The target is a SAV-6107-like HEPN domain-containing protein from a Micrococcales bacterium.

Target sequence: MTAITLAARDVLRPPGVPGTALELIDRARHGLREAVDTADQDDRYVLAHLSALRSAAAVLAVRGRPTRRGSGRLNVWVVLPKIAPELGEWAAYFAAGAARRQAIEAGRSGVVSTRDADDLVRAATDFLDVVSTELGVLPIR

Starting binder sequence: MSKEKEKEYEKFEKKLEEIRNYLINEKGYSEEKADYVVFQLRLYYAAGILPANFEVGKGSFIQ

Predicted starting complex, target first:
Amino acid sequence: MTAITLAARDVLRPPGVPGTALELIDRARHGLREAVDTADQDDRYVLAHLSALRSAAAVLAVRGRPTRRGSGRLNVWVVLPKIAPELGEWAAYFAAGAARRQAIEAGRSGVVSTRDADDLVRAATDFLDVVSTELGVLPIR
Amino acid sequence: MSKEKEKEYEKFEKKLEEIRNYLINEKGYSEEKADYVVFQLRLYYAAGILPANFEVGKGSFIQ
Repeated sequence: MTAITLAARDVLRPPGVPGTALELIDRARHGLREAVDTADQDDRYVLAHLSALRSAAAVLAVRGRPTRRGSGRLNVWVVLPKIAPELGEWAAYFAAGAARRQAIEAGRSGVVSTRDADDLVRAATDFLDVVSTELGVLPIR
Repeated sequence: MSKEKEKEYEKFEKKLEEIRNYLINEKGYSEEKADYVVFQLRLYYAAGILPANFEVGKGSFIQ
């Protein structure tokens, strides 16, 4: 068991879903709840985009194939359509938002509108639901 | 700041290689199992959860 794996994964863990995937889904869900409660649109956008990123990373945790020489930085949005083609349009959508998230994280302001942030929260919520359904993951209660 | 992120990533990958070697040489992990652990760490880093300068706790992150 890795130090990163959540203890609660053993209660509602679907067969074949590693604890890493459960933790990533859980963090995505909490991040979206925080995004909804965050008034600043730049911060809201970042939280929603990170939640989508964590949802996608959970798919990689289930379906990904580790290699010793995974050269270069892992790009979740590039890998996701290769292992889950059915999520390719989602990957393209969130990939298009990555530069704006990174700009906000670097201290830029005025990068997104309130509408941009609200649209992203909605999309990230839908994506998490799709991912949760595909992986058979239930919320921890 | 892209250049600083490249250096940060290089440090992260070096730490992962050290962890991989430790798992194989000291903990008796197969290369396959060690690669899986390192892959999980890459996922956490890519997902913005694990910082590049993370510390391995006093306990094991895999048992």

All structures here are computed, and each binding outcome is a prediction from a modelled interface, not a measurement.

What follows from the binder edits p.Glu17Met and p.Arg42Gln, where Glu17 has no lasting target contact and Arg42 grazes target Thr67, Arg68, Gly70 and Leu74?

Prediction: Computed binding holds level. The binder shifts, its Met17 meeting target Arg69 while its Gln42 stays peripheral. Edits are kept only when predicted binding improves, so the start remains the running best.

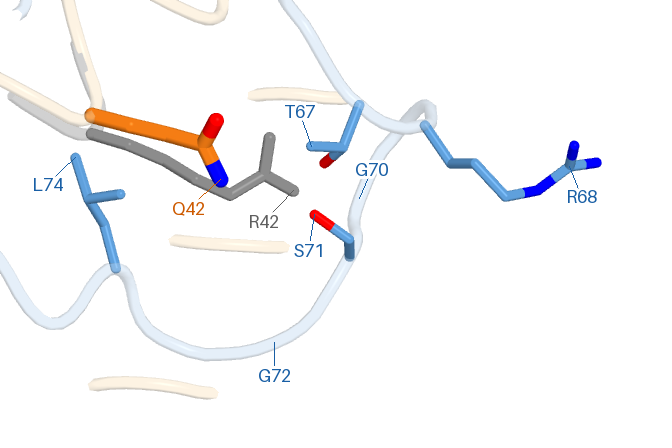
The edit p.Arg42Gln near target Arg68, Gly72 and Leu74, with the old side chain gray, the new orange and target residues blue. Here and below, any dashes link polar atoms that lie close in one sampled model; some don't hold up in repeat predictions, and the text doesn't count them.

How do p.Asp35Leu and p.Gln63Ile fare, given that binder Asp35 rests against target Thr67 and Arg68 and Gln63 lacks a steady partner?

Prediction: Predicted binding is about the same. Leu35 keeps both contacts, and Ile63 adds packing against target Ile4 and backbone hydrogen bonds to Thr2 and Ala3, without evident benefit.

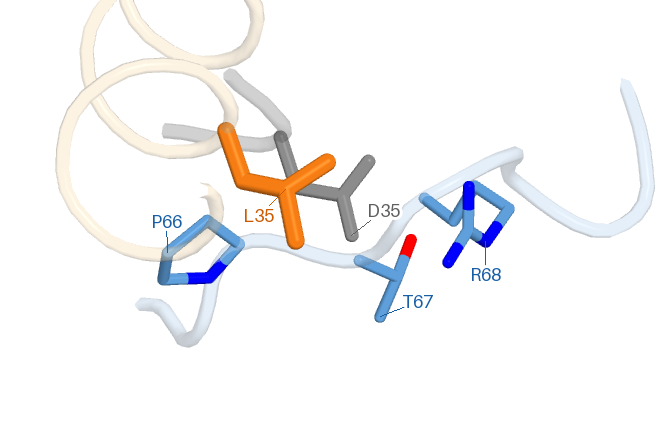
The edit p.Asp35Leu beside target Pro66, Thr67 and Arg68.

What about p.Glu17Ile, off the interface, with p.Tyr36Phe, where the tyrosine lies against target Pro66?

Prediction: Little changes in computed binding. The pose shifts and Phe36 only brushes that proline, suggesting that the hydroxyl and close packing here are dispensable.

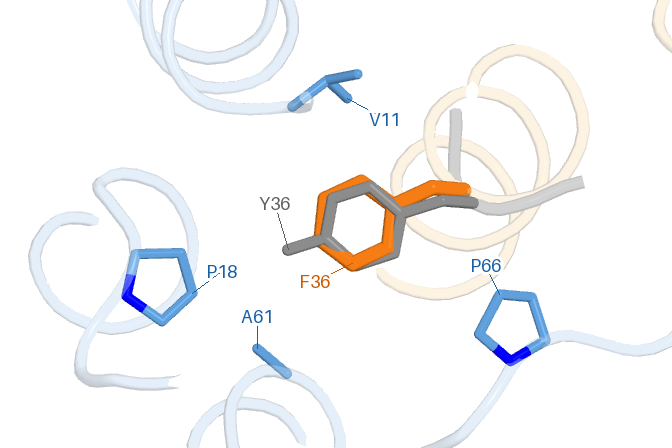
The edit p.Tyr36Phe near target Pro18, Ala61 and Pro66.

Binder Tyr44 contacts target Ile4, Thr20 and Leu24 and hydrogen-bonds to Glu23, while binder Ile49 leans on target Arg27 and Arg54. What do p.Tyr44Leu and p.Ile49Val do?

Prediction: Predicted binding is stronger, and this candidate becomes the running best. Leu44 retains target Thr20 and Leu24, Val49 retains both arginines, and binder Gln40 gains a hydrogen bond to the backbone of target Ala61. Smaller nonpolar side chains may let the helix settle better, though neither edit is tested alone.

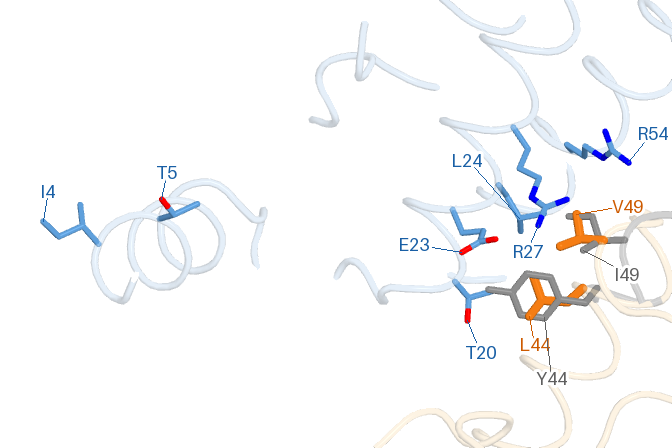
The edits p.Tyr44Leu and p.Ile49Val among target Thr20, Glu23, Leu24, Arg27 and Arg54.

Binder Phe12 makes no regular target contact, and the backbone of Gly48 hydrogen-bonds to target Arg54. What comes of p.Phe12Leu with p.Gly48Glu?

Prediction: Computed binding goes down sharply. Glu48 forms a salt bridge with target Arg27, but in a different pose. Either edit could be responsible; the phenylalanine might support the binder's own fold.

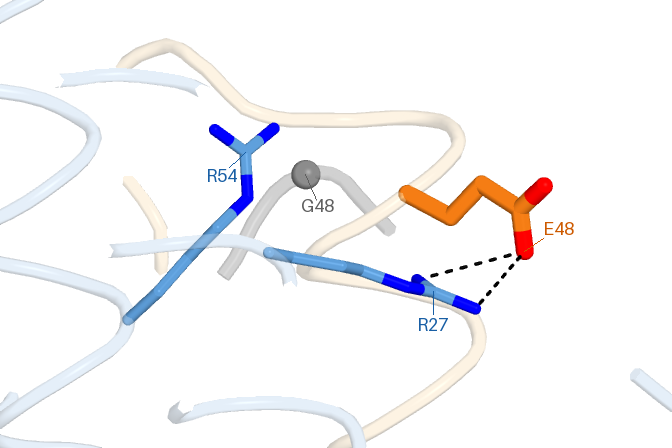
The edit p.Gly48Glu with target Arg27 and Arg54.

Binder Phe39 covers target Leu60, Gly64 and Pro66, and binder Leu43 nestles against target Leu60, Ala61 and Leu74. How does a candidate with p.Phe39Glu and p.Leu43Tyr compare?

Prediction: Predicted binding is far weaker, and no reliable pose emerges. This largely nonpolar patch probably tolerates the charge, the added bulk, or both poorly.

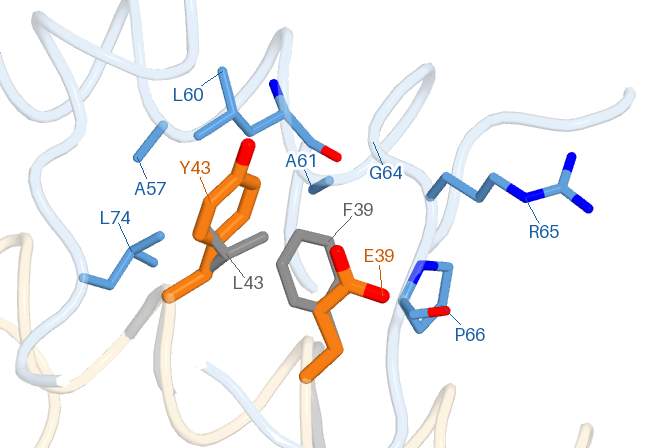
The edits p.Phe39Glu and p.Leu43Tyr, overlaid on the earlier pose, near target Leu60, Pro66 and Leu74.

What if p.Gly48Glu, at the glycine bonded to target Arg54, comes with p.Ile19Ser, at a position without steady target contact?

Prediction: Computed binding goes up, and both edits join the running best. Glu48 keeps the backbone bond, packs against target Leu50 and forms a salt bridge with Arg101, despite the target's nearby Glu105. That pairing plausibly helps, though Ser19 may contribute. The earlier loss with Glu48 therefore seems to depend on its companion edit.

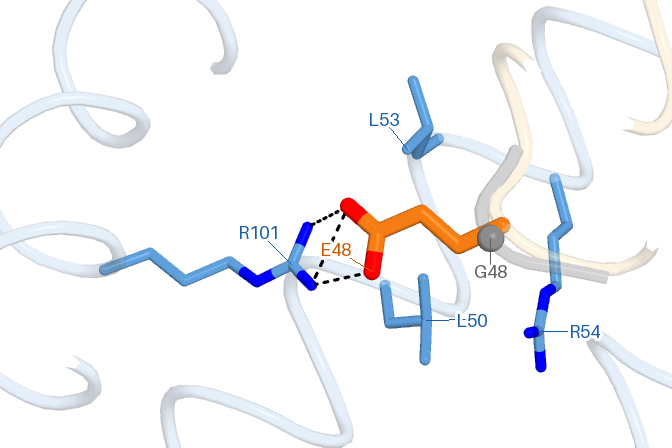
The edit p.Gly48Glu beside target Leu50, Arg54 and Arg101.

Binder Val49 sits against target Arg27 and Arg54, and binder Gly59 skims target Thr5. What is the effect of p.Val49Trp and p.Gly59Gln?

Prediction: Predicted binding is much weaker. The binder shifts, and neither new residue holds a contact. Tryptophan may be too large for the space by the arginines.

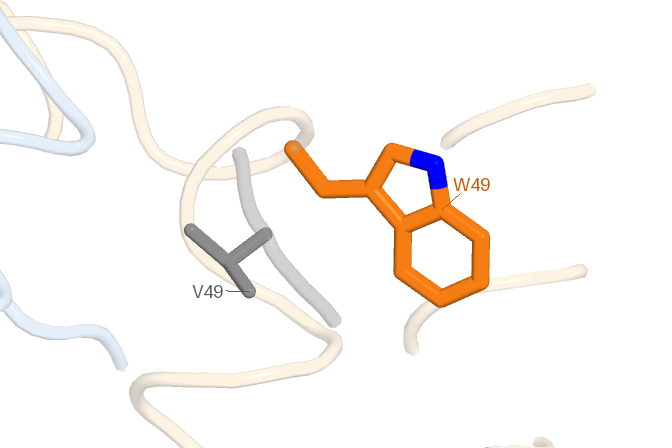
The edit p.Val49Trp, with the old binder overlaid on the new pose and no target residue close enough to draw.

Binder Leu44 touches target Thr20 and Leu24, while binder Ala47 meets target Arg54 through packing and a backbone hydrogen bond. Where do p.Leu44Met and p.Ala47Gly lead?

Prediction: Computed binding drops steeply. In a different pose, Met44 touches target Thr20 and Glu23, and Gly47 merely grazes target Leu53. Glycine removes a methyl group and may loosen the helix, although methionine could share the blame.

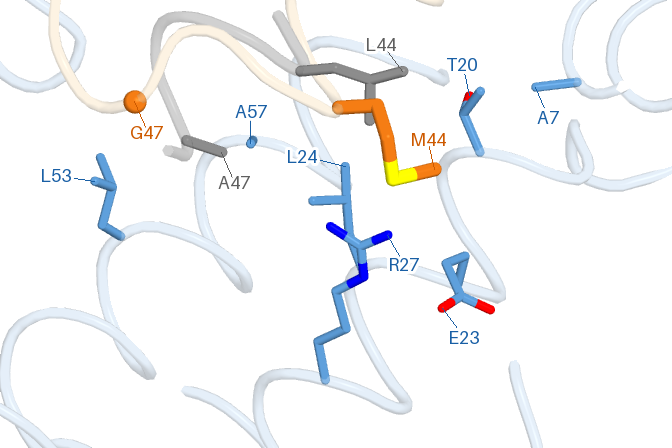
The edits p.Leu44Met and p.Ala47Gly near target Thr20, Glu23, Leu24 and Leu53.

How about p.Met1Ile, at a terminus with no steady contact, and p.Val49Lys, at the valine against target Arg27 and Arg54?

Prediction: This candidate's predicted binding is far weaker. Lys49 still reaches both arginines in a shifted pose, but brings positive charge close to target Arg27, so repulsion is a likely cause.

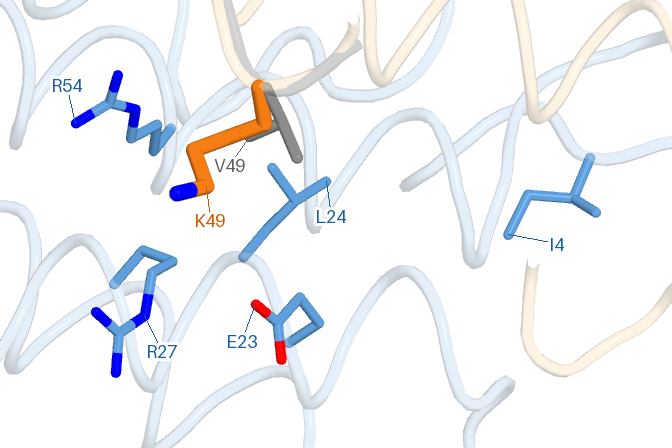
The edit p.Val49Lys beside target Arg27 and Arg54.

Binder Tyr36 lightly touches target Pro18, Ala61 and Pro66, and binder Tyr45 brushes target Arg73. What happens with p.Tyr36Gln and p.Tyr45Met?

Prediction: Computed binding falls a long way. Gln36 skims target Pro66, Met45 has no stable partner, and binder Lys5 and Gln40 lose hydrogen bonds to target Arg73 and Ala61, respectively. One or both rings may help position the binder.

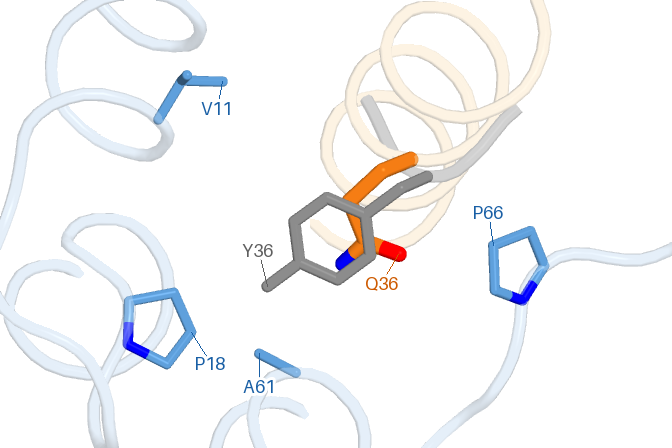
The edit p.Tyr36Gln near target Pro18, Ala61 and Pro66.

What do p.Glu17Lys and p.Asp35Glu bring, when Glu17 just reaches target Arg69 and Asp35 skirts target Pro66 to Arg68?

Prediction: Predicted binding is essentially unchanged. Lys17 has no lasting contact and Glu35 only grazes target Pro66, consistent with two tolerant positions at the rim.

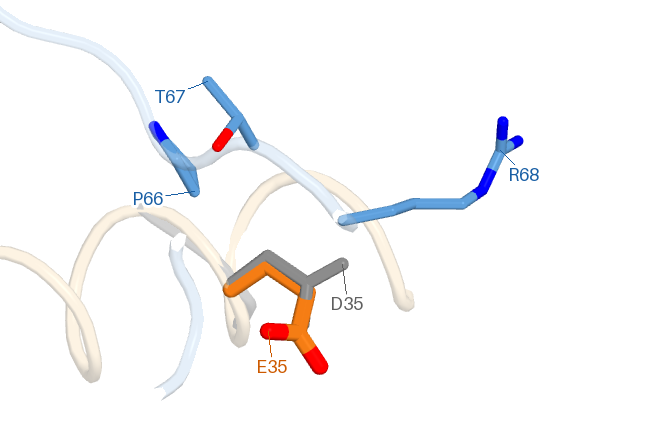
The edit p.Asp35Glu beside target Pro66, Thr67 and Arg68.

With binder Tyr36 loosely touching target Pro66 and binder Ala47 held against target Arg54, how do p.Tyr36Arg and p.Ala47Gln fare?

Prediction: Computed binding goes down heavily, and the binder cannot be placed with confidence. Glutamine may crowd the alanine's site, or arginine may suit this arginine-rich surface poorly.

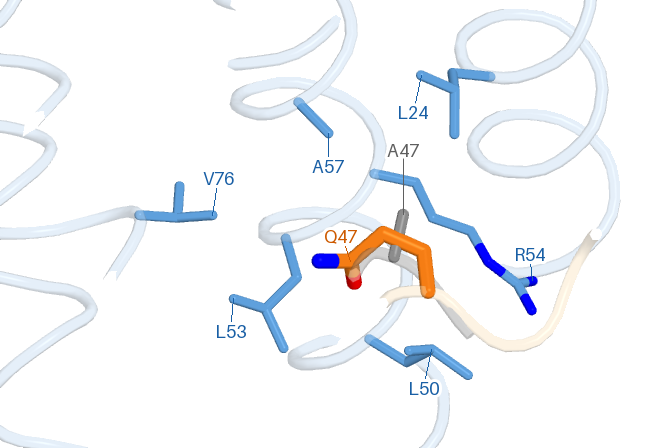
The edit p.Ala47Gln among target Leu53, Arg54 and Ala57.

What results from p.Ala47Arg, at that same alanine against target Arg54, plus p.Gln63Met, at the binder's unengaged end?

Prediction: Predicted binding is much weaker, with no dependable pose. Every replacement of binder Ala47, smaller or larger, accompanies a large loss, suggesting a close fit for alanine, though none is tested alone.

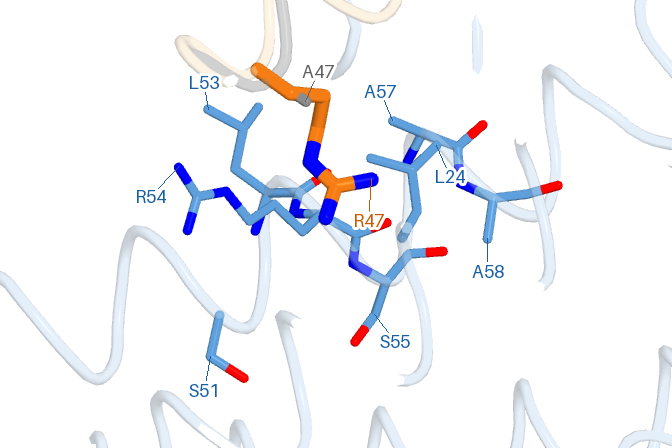
The edit p.Ala47Arg, overlaid on the earlier pose, near target Leu24, Arg54 and Ala57.

Binder Met1 has no steady partner, and binder Arg42 brushes target Arg69, Gly70, Gly72 and Leu74. What follows p.Met1Asp and p.Arg42Val?

Prediction: There is a large fall in computed binding. The binder adopts another pose, with neither new residue engaged. The contacts do not explain this, though valine favors helices less than arginine or the glutamine tolerated earlier.

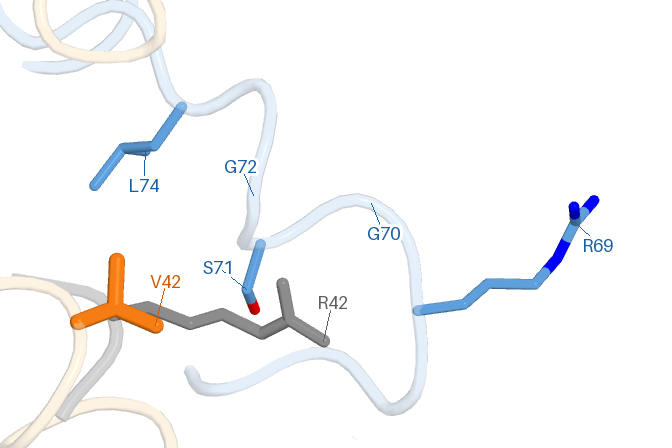
The edit p.Arg42Val near target Arg69, Gly72 and Leu74.

What about p.Asp35Glu with p.Phe61Tyr, where the aspartate skirts target Pro66 to Arg68 and the phenylalanine grazes target Thr5 and Ala8?

Prediction: Computed binding stays roughly level. Tyr61 settles against target Ile4 and Glu35 remains peripheral, so the added packing apparently matters little.

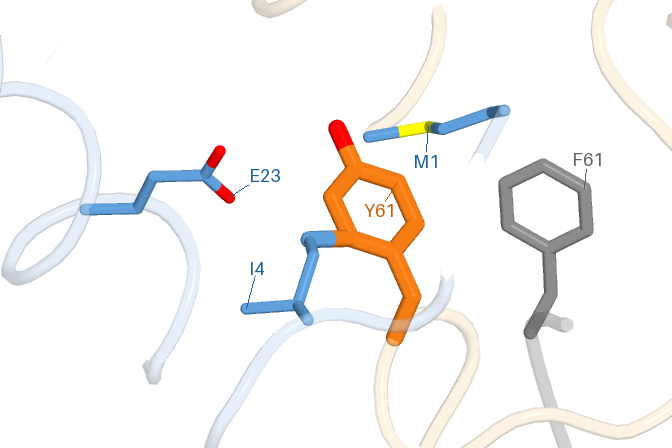
The edit p.Phe61Tyr near target Met1, Ile4 and Glu23, with the old binder overlaid on the new pose.

Neither Pro51 nor Ser60 of the binder contacts the target consistently. What do p.Pro51Met and p.Ser60Tyr do?

Prediction: Predicted binding is far weaker. Neither new residue engages, but the pose shifts, and binder Lys5 and Tyr9 lose hydrogen bonds to target Arg73 and Gly72, respectively. Losing proline's rigidity could act indirectly through the binder's loop.

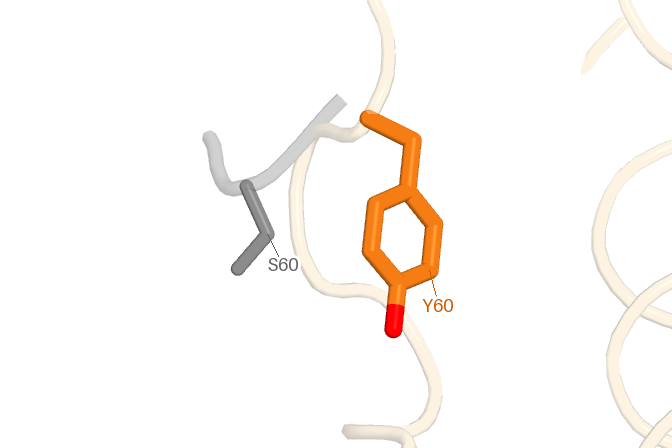
The edit p.Ser60Tyr, with the old binder overlaid on the new pose and no target residue in drawing range.

Binder Ala52 lacks a steady contact, and binder Gly59 skims target Thr5. How does a candidate with p.Ala52Pro and p.Gly59Ile compare?

Prediction: Computed binding goes up, making this the running best. Neither new residue holds a target contact, but binder Phe61 now packs against target Gly19 and Thr20, and binder Ala46 against target Leu74, while binder Lys5 and Gln40 lose hydrogen bonds. Both edits restrict backbone freedom and may help preorganize the loop.

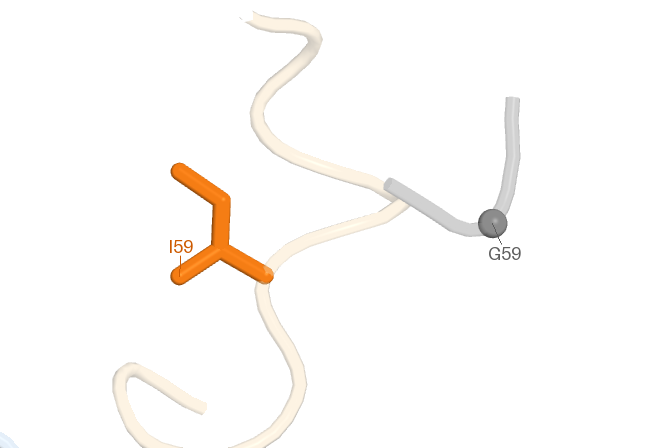
The edit p.Gly59Ile, with the old binder overlaid on the new pose and no target residue near enough to show.

Binder Lys5 grazes target Arg73, and binder Val49 rests on target Arg27 and Arg54. What comes of p.Lys5Glu and p.Val49Pro?

Prediction: Predicted binding is much weaker. Neither new residue keeps a contact, and binder Ala47 loses its backbone bond to target Arg54. Proline may distort the turn after the helix, though its effect is not isolated.

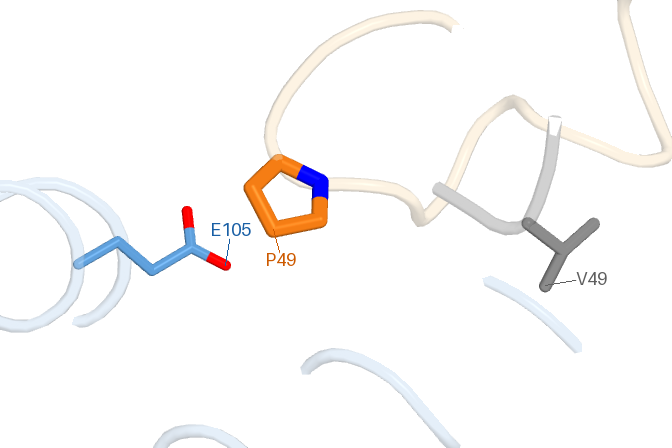
The edit p.Val49Pro with target Glu105, the old binder overlaid on the new pose.

The overall best design carries p.Ile19Ser, p.Tyr44Leu, p.Gly48Glu, p.Ile49Val, p.Ala52Pro and p.Gly59Ile. Its interface is modelled with confidence, and its predicted binding is far stronger than the start's.

Final binder sequence: MSKEKEKEYEKFEKKLEESRNYLINEKGYSEEKADYVVFQLRLLYAAEVLPPNFEVGKISFIQ

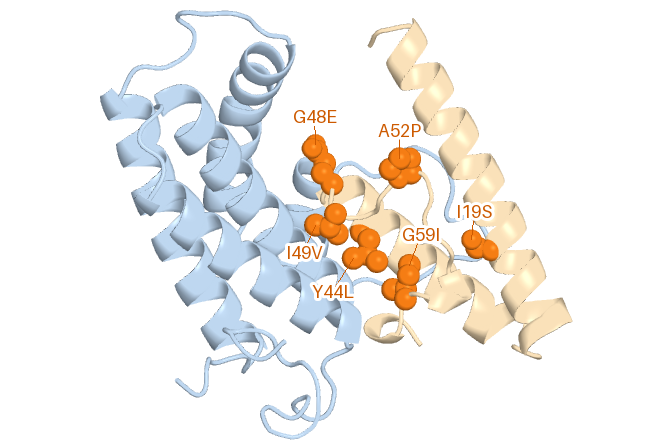
The final complex, with the target pale blue, the binder pale orange and side chains changed from the start as orange spheres.

For this target, the predictions favor a nonpolar face on the binder's second helix: Phe39 against target Gly64 and Pro66, Leu43 against target Leu60, Ala61 and Leu74, Leu44 against target Thr20 and Leu24, and a small Ala47 against target Arg54. Just beyond it, they favor an acidic binder Glu48 reaching target Arg101 and a compact Val49 beside target Arg27 and Arg54. Hydrogen bonds complete the interface, from binder Tyr9 to the backbone of target Gly72 and Arg73, from binder Gln40 to target Thr20, and between the binder backbone at 47 and 48 and target Arg54. A stiffer binder loop may also help.

Because the edits come in pairs, the cautions are inferences. The predictions disfavor charge at binder position 39 combined with bulk at 43, replacing Ala47, and bulk, positive charge or proline at 49. They also suggest care with residues that hardly touch the target, since these may still hold the binder in shape.